User: The target is an ankyrin repeat domain-containing protein from Alphaproteobacteria.

Target sequence: MPSEPIQPNERERQRLHAAFLEAVNIGDIAAVRQALGNGAIDINYAEPGTGLTALHIAAGRNAVAVLRLLIGTGSCDLRVKDAQGRTAAAIAVTVARNPVVGRYLADLQHGTGIAAAPQRRRPGEQTDLG

Starting minibinder: DLEDVREEIEEAVESLDDESSREVQDVFELIYELFADPDISIKRLFRYYEDFEEWLEERFGGNKKLMKLFRKLFMARLKELMKRR

Backbone model:
């Protein structure tokens, strides 16, 4: 691979994340899975301006299969709020009108005994040892 | 038991048109995992049942067969939890 200046890599990373969010938006689960396997994706990347993450988008689109794929990574930060101050749980209720998903996300965010997600990923229960 | 009711629901969901079947199946899989969680409290069981009932009514209003089956699933799990004291 030829040497490239570091500066262009930031724009390329933004384009990569925009493509990832678009794959979530259109419900292309194969593309989402492939992007997540790439290791260059920050699953919590927030779209500039709107503040929407992949989880917000999946919740709002009522894309339950994509949403569960994202949750299944164990790396989603359920506390992220978009530019309107909404978590993905709030969007699931207010935009998608899916109270099951809304409660599921809220319960995961607050650690209330749900076994459907990977083991305890909350900051207070898992130290960052590298 | 819970598994028997799950199979009845899967059969009923398969009888829907393709679009409806996929949508219900996705949310049902989530609900079933939540209901079957060995640590689920009775309070949380009620809340998820109420949420799912609301969702079904909103999306598929009038499908009384599915509503009846999900109530059956809820009652089966509630009965199990009440036996634990």
């Amino acid at each position: 691979m030829p040497s490239e200046p570091i500066q262009p890599n930031e724009r390329e990373r933004q384009r990569l994340h925009a493509a990832f969010l678009e794959a979530v938006n259109i419900g292309d689960i194969a593309a989402v899975r492939q992007a997540l396997g790439n290791g260059a994706i920050d699953i919590n990347y927030a779209e500039p301006g709107t503040g929407l993450t992949a989880l917000h988008i999946a919740a709002g689109r009522n894309a339950v299969a994509v949403l569960r794929l994202l949750i299944g990574t164990g790396s989603c930060d359920l506390r992220v709020k978009d530019a309107q101050g909404r978590t993905a749980a709030a969007i699931a209720v207010t935009v998608a009108r899916n109270p099951v998903v809304g409660r599921y996300l809220a319960d995961l965010q607050h650690g209330t005994g749900i076994a459907a997600a990977p083991q305890r990923r909350r900051p207070g229960e898992q130290t960052d040892l590298g | 038991d819970l598994e028997d009711v799950r199979e009845e629901i899967e059969e009923a969901v398969e009888s829907l048109d393709d679009e409806s079947s996929r949508e219900v199946q996705d949310v049902f899989e989530l609900i079933y995992e939540l209901f079957a969680d060995p640590d689920i409290s009775i309070k949380r069981l009620f809340r998820y049942y109420e949420d799912f009932e609301e969702w079904l009514e909103e999306r598929f209003g009038g499908n009384k067969k599915l509503m009846k089956l999900f109530r059956k699933l809820f009652m089966a799990r509630l009965k199990e939890l009440m036996k634990r004291r």

Model: All structures and binding effects discussed here are computed predictions, not measurements.

User: The first trial is I31N/E58D. Binder I31 rests against target V100, and binder E58 forms a salt bridge with target R97. What happens?

Model: The pair is predicted to be damaging, so the starting design remains the template. D58 keeps the salt bridge, but N31 only grazes target V100. Binder E29 also loses its bridge to target R68, and binder Y48 its hydrogen bonds to the target backbone. Polar asparagine is probably a poor partner for valine.

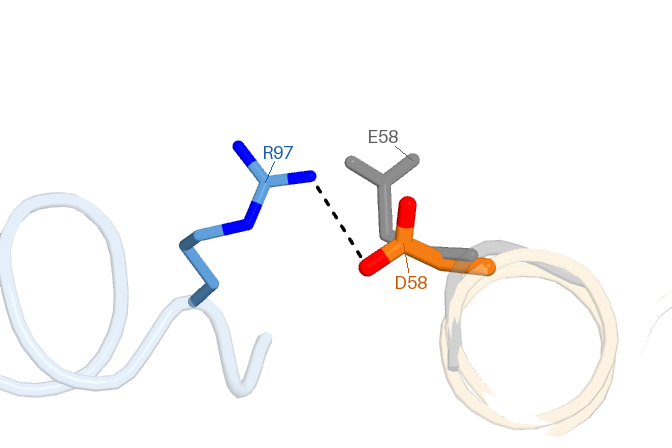
E58D beside target R97, with the old binder overlaid on the new pose, the old side chain gray, the new one orange and target residues blue. Throughout, dashed lines are the polar contacts of just the one model drawn; the text goes by what most predictions agree on, which may be fewer bonds.

User: What about E33Y/D37T? Binder E33 pairs with target R68, while D37, in a binder loop, brushes target G113.

Model: This variant ranks far lower. T37 meets target I114, but Y33 merely skims target R68, A117, P118 and R120, and binder Y48 again loses its backbone hydrogen bonds. Giving up a charge pair for glancing contacts may explain the drop.

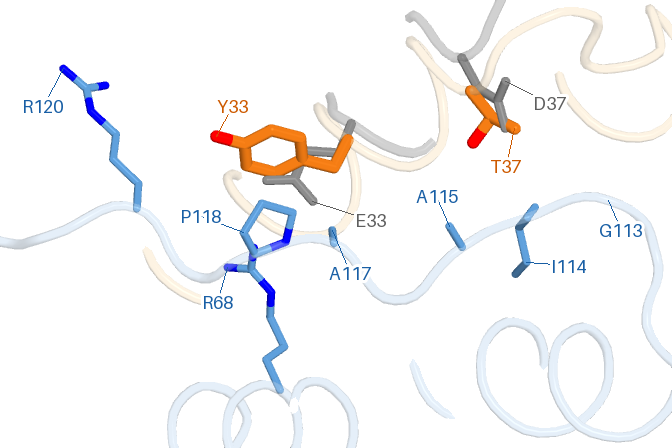
E33Y and D37T near target R68, G113, I114 and P118.

User: How does E23L/E33L/D51Y fare? Binder E23 hydrogen-bonds to target N62, and E33 bridges to target R68. Binder D51 lies against target P99, V100 and R103, forming a salt bridge with the arginine.

Model: It is expected to be a much weaker binder. No reliable binding mode emerges, so the new contacts are unknown. Removing these acids plausibly costs the polar pairings that orient the binder.

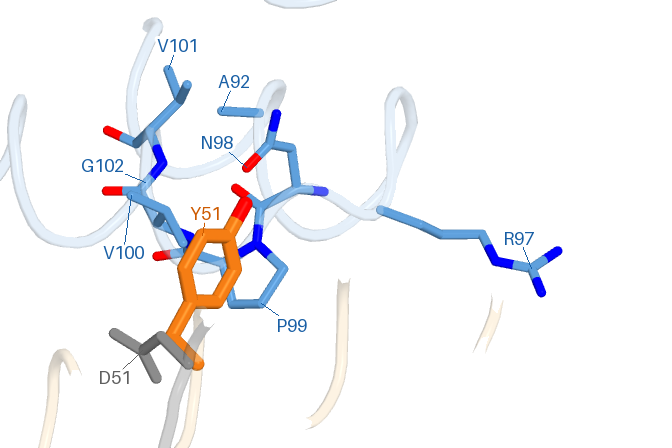
D51Y near target P99 and V100, with the variant superimposed on the earlier design's pose.

User: Next is S21K/V27T. Binder S21 has no consistent target contact, and binder V27 sits against target V100.

Model: The change is predicted to be advantageous and becomes the template. T27 still touches target V100 and adds a hydrogen bond to target N98. Binder E23 settles against target N62, although binder E29 loses its bridge to target R68. Threonine likely fits because it keeps valine's branched shape while offering a hydroxyl. K21 makes no lasting contact, but an indirect contribution is possible.

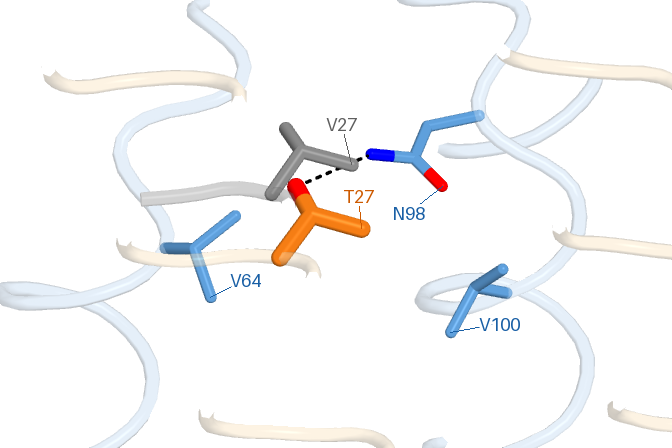
V27T among target V64, N98 and V100.

User: And E29I/R44V on that template? Binder E29 now only brushes target R68, while binder R44 lies against target D107 in a salt bridge.

Model: The result is far inferior by the score, and the binder cannot be placed with confidence. Valine has neither arginine's reach nor its charge, so losing the link to target D107 is a reasonable suspect.

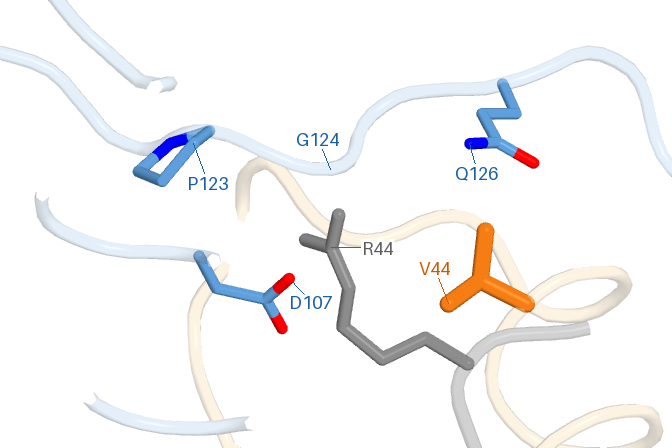
R44V near target D107, with the variant superimposed on the earlier design's pose.

User: What does L30I/E33L/R47G do? Binder L30 nestles against target V64, R68 and Y104, and E33 pairs with target R68. Binder R47 touches target R103, putting like charges close together.

Model: It ranks lower than the template. The binder repositions, with I30 against target V64 and V100, L33 against target R68 and Y104, and G47 hardly reaching target R103. Binder E29 regains its bridge to target R68, but the hydrogen bonds to target N62 and N98 disappear. The new nonpolar contacts seem not to repay those losses.

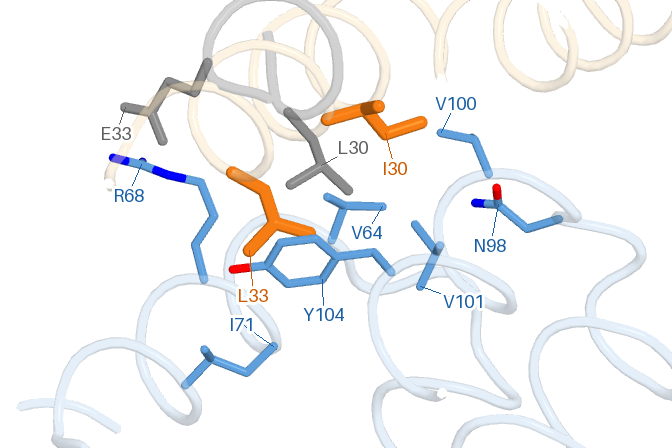
L30I and E33L around target V64, R68, V100 and Y104.

User: Consider E33D/L34E/R44Q. Binder E33 and R44 form salt bridges with target R68 and D107 respectively, and binder L34 leans on target Y104.

Model: These mutations are predicted to be severely damaging. D33 preserves its bridge and E34 contacts target Y104 and I114, but Q44 only grazes target T112. Binder Y48 loses hydrogen bonds to target Y104 and D107. Likely costs are a charge in nonpolar surroundings at 34 and a missing charge at 44.

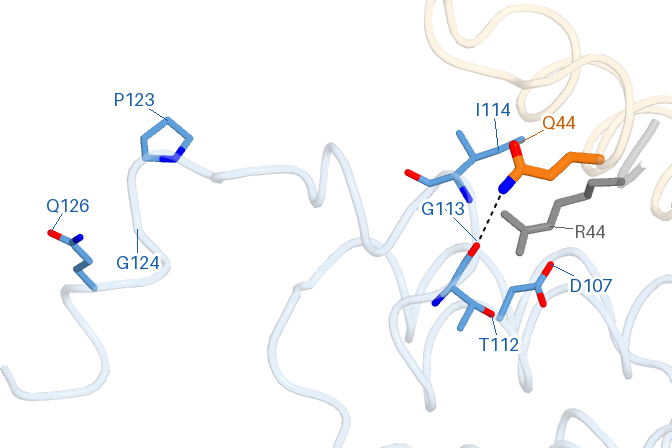
R44Q near target D107, T112 and G113.

User: What about E33L/R59Y? Binder E33 bridges to target R68, and binder R59 hydrogen-bonds to the backbone of target A96.

Model: A much weaker binder is expected. It sits differently, with L33 against target I114 and P118, Y59 without a steady partner, and the hydrogen bonds to target N62 and N98 gone. Removing polar attachments from both binding helices may let them slide.

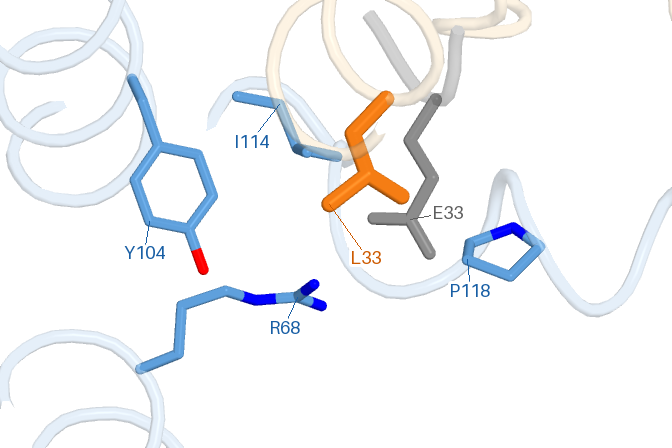
E33L near target R68, I114 and P118, with the old binder overlaid on the new pose.

User: How about D17P/R47G/W55F? Binder D17 is in a loop with no regular target contact, R47 lies beside the like-charged target R103, and W55 covers target N98 and P99.

Model: This one is superior by the score and is carried forward as the template. F55 stays against target N98, G47 scarcely meets target R103, and P17 remains out of contact. Binder E54 now touches target P99, and binder R44 hydrogen-bonds to the side chain and backbone of target T112. Less repulsion, a smaller ring or a stiffer loop could each help, but R47G also appeared in a lower-ranked variant, so it cannot simply take the credit.

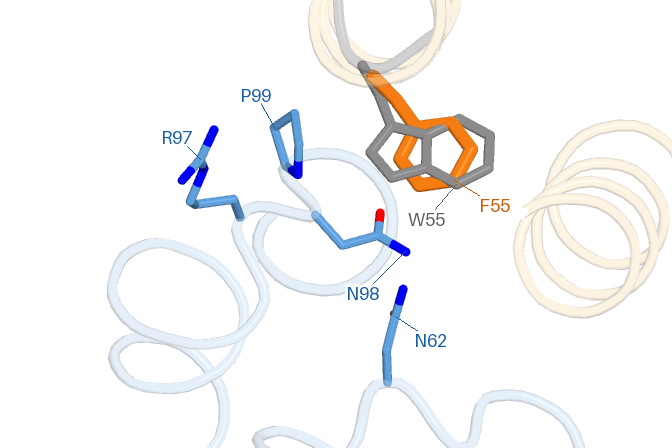
W55F beside target N98 and P99.

User: Then comes F55L/R59N. Binder F55 rests on target N98, and binder R59 hydrogen-bonds to the backbone of target A96 and R97.

Model: The pair is predicted to be tolerated, ranking about level, and the template stays. L55 still touches target N98, whereas N59 has no stable partner. Binder E54 and E58 lose close contact with target P99 and R97. This suggests that neither the ring at 55 nor the hydrogen bonds from 59 are essential.

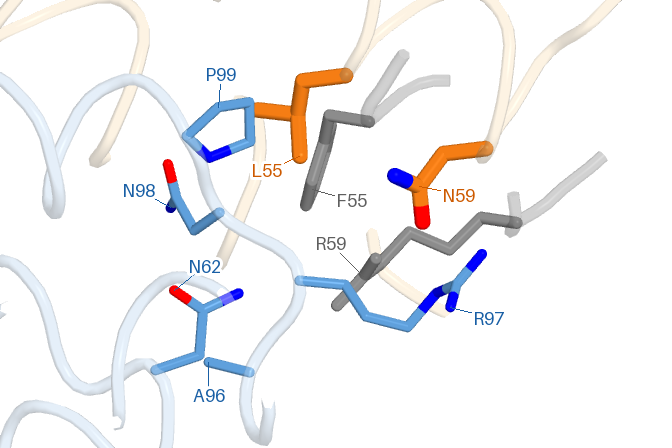
F55L and R59N near target A96, R97 and N98.

User: What follows from E29P/R44F? Binder E29 grazes target R68, while binder R44 bridges to target D107 and hydrogen-bonds to target T112.

Model: The design ranks far lower. P29 still grazes target R68, and F44 lies against target D107, T112 and G113 without the polar bonds. Binder E23 and D26 lose their snug fit with target N62 and V64. Bulk apparently cannot replace arginine's chemistry, though proline may also distort its helix.

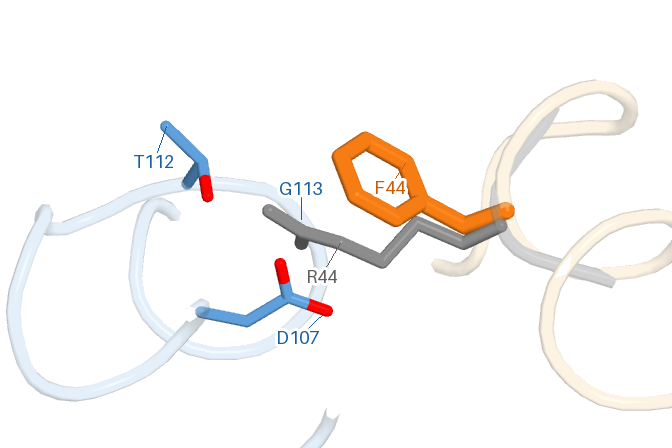
R44F beside target D107, T112 and G113, with the old binder overlaid on the new pose.

User: And E29D/D37Y/E58R? Binder E29 and D37 lightly touch target R68 and I114 respectively, and binder E58 forms a salt bridge with target R97.

Model: The combination is predicted to be strongly damaging. D29 and Y37 only brush target V64 and Y104, while R58 lies against target R97. Binder R44 loses its bond to the target T112 backbone, and binder D51 fits less closely against target R103. Turning attraction into repulsion at 58 is a plausible cause.

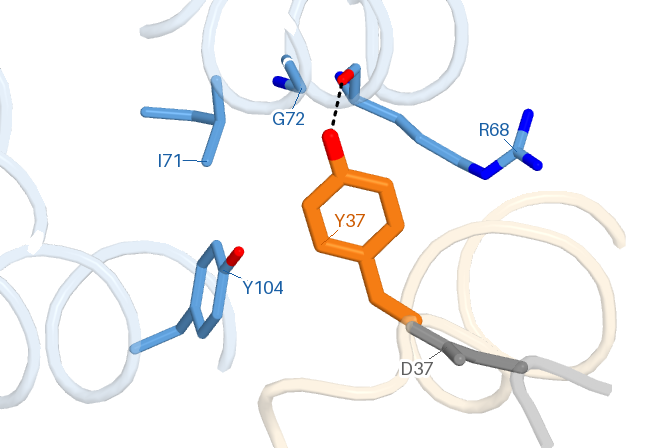
D37Y near target R68 and Y104, with the old binder overlaid on the new pose.

User: How does E23K/D26A compare? Binder E23 touches and hydrogen-bonds to target N62, and binder D26 sits against target V64.

Model: It is expected to be a weaker binder. K23 finds no lasting partner, and A26 just reaches target N62. The binder moves, taking its T27 away from target N98 and V100. The original residues probably help seat this end of the helix.

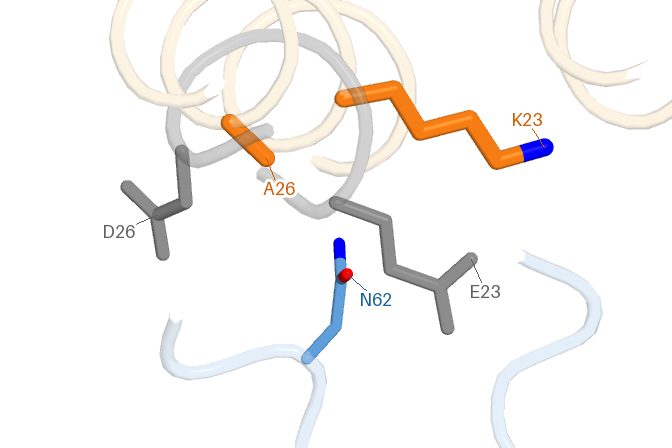
D26A and E23K near target N62, with the old binder overlaid on the new pose.

User: What of D26S/E33I/L34F? Binder D26 contacts target V64, E33 pairs with target R68, and L34 fits against target Y104 and I114.

Model: By the score, it is greatly inferior. In an altered pose, S26 skims target N62 and V64, I33 meets target A65 and R68, and F34 lies against target V64, V100 and Y104. The hydrogen bonds to target N62 and N98 vanish. The bulkier ring and the lost salt bridge may together displace the helix.

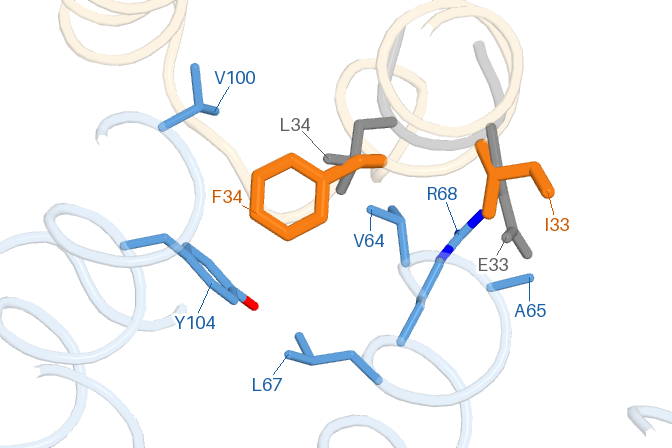
L34F and E33I among target V64, R68, V100 and Y104, with the old binder overlaid on the new pose.

User: Take Y48R/F55T. Binder Y48 lies against target R103 and Y104, hydrogen-bonding to the latter's backbone and to target D107. Binder F55 rests on target N98.

Model: It ranks much lower. R48 forms a salt bridge with target D107 but gives up tyrosine's other contacts, and T55 touches target P99 instead of N98. Hydrogen bonds to target N98 and the target T112 backbone also go. A charge pair seems a poor substitute for tyrosine's ring and hydroxyl, though T55 may share the blame.

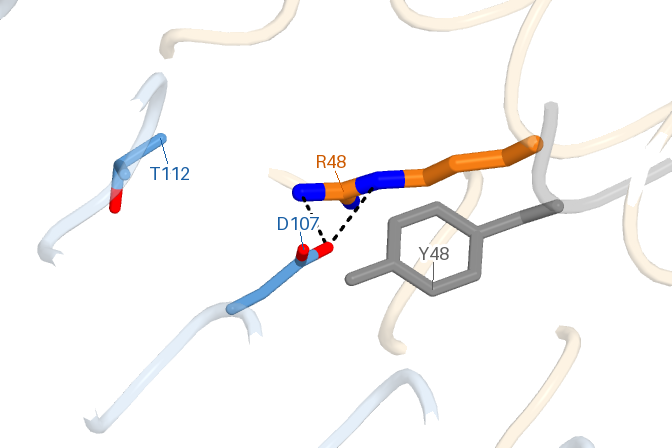
Y48R near target D107 and T112, with the old binder overlaid on the new pose.

User: What happens with E29I/L34Q? Binder E29 brushes target R68, and binder L34 sits against target Y104 and I114.

Model: The variant is expected to bind far more weakly. I29 lies against target R68, and Q34 touches target Y104 and hydrogen-bonds to its backbone, but leaves target I114. The binder shifts and loses its hydrogen bonds to target N62 and N98. Leucine's shape and nonpolar character probably suit this spot better.

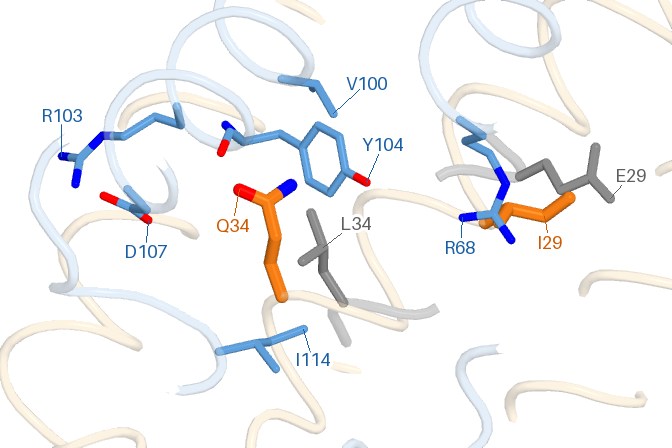
L34Q and E29I near target R68, Y104 and I114.

User: Which design is best overall?

Model: The template carrying D17P/S21K/V27T/R47G/W55F ranks far higher than the start, and its interface is predicted with confidence.

Final sequence: DLEDVREEIEEAVESLPDESKREVQDTFELIYELFADPDISIKRLFGYYEDFEEFLEERFGGNKKLMKLFRKLFMARLKELMKRR

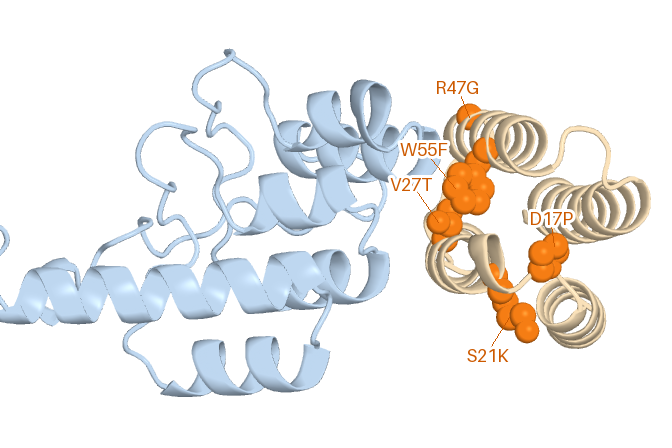
The final complex, with the target pale blue, the binder pale orange and side chains that differ from the start as orange spheres.

User: What does this target want from a binder?

Model: The predictions favor a nonpolar core held in place by polar contacts, although no trial isolates a single mutation. Binder L30, I31, L34 and F52 cover target V64, V100, Y104 and I114, while binder Y48 supplies both a ring and hydrogen bonding around target Y104 and D107.

Around that core, they favor acids at binder 33, 51 and 58, facing target R68, R103 and R97, and arginine at binder 44 for target D107 and T112. Binder E23 and T27 provide hydrogen bonds to target N62 and N98, with binder D26 against target V64. Phenylalanine or leucine serves at binder 55, and 59 appears forgiving.

The predictions argue against polar residues at binder 31, polar or bulkier ones at 34, replacing binder R44 or Y48, and trading salt bridges for hydrophobic contact. Positive charges facing the target's arginines also look best avoided.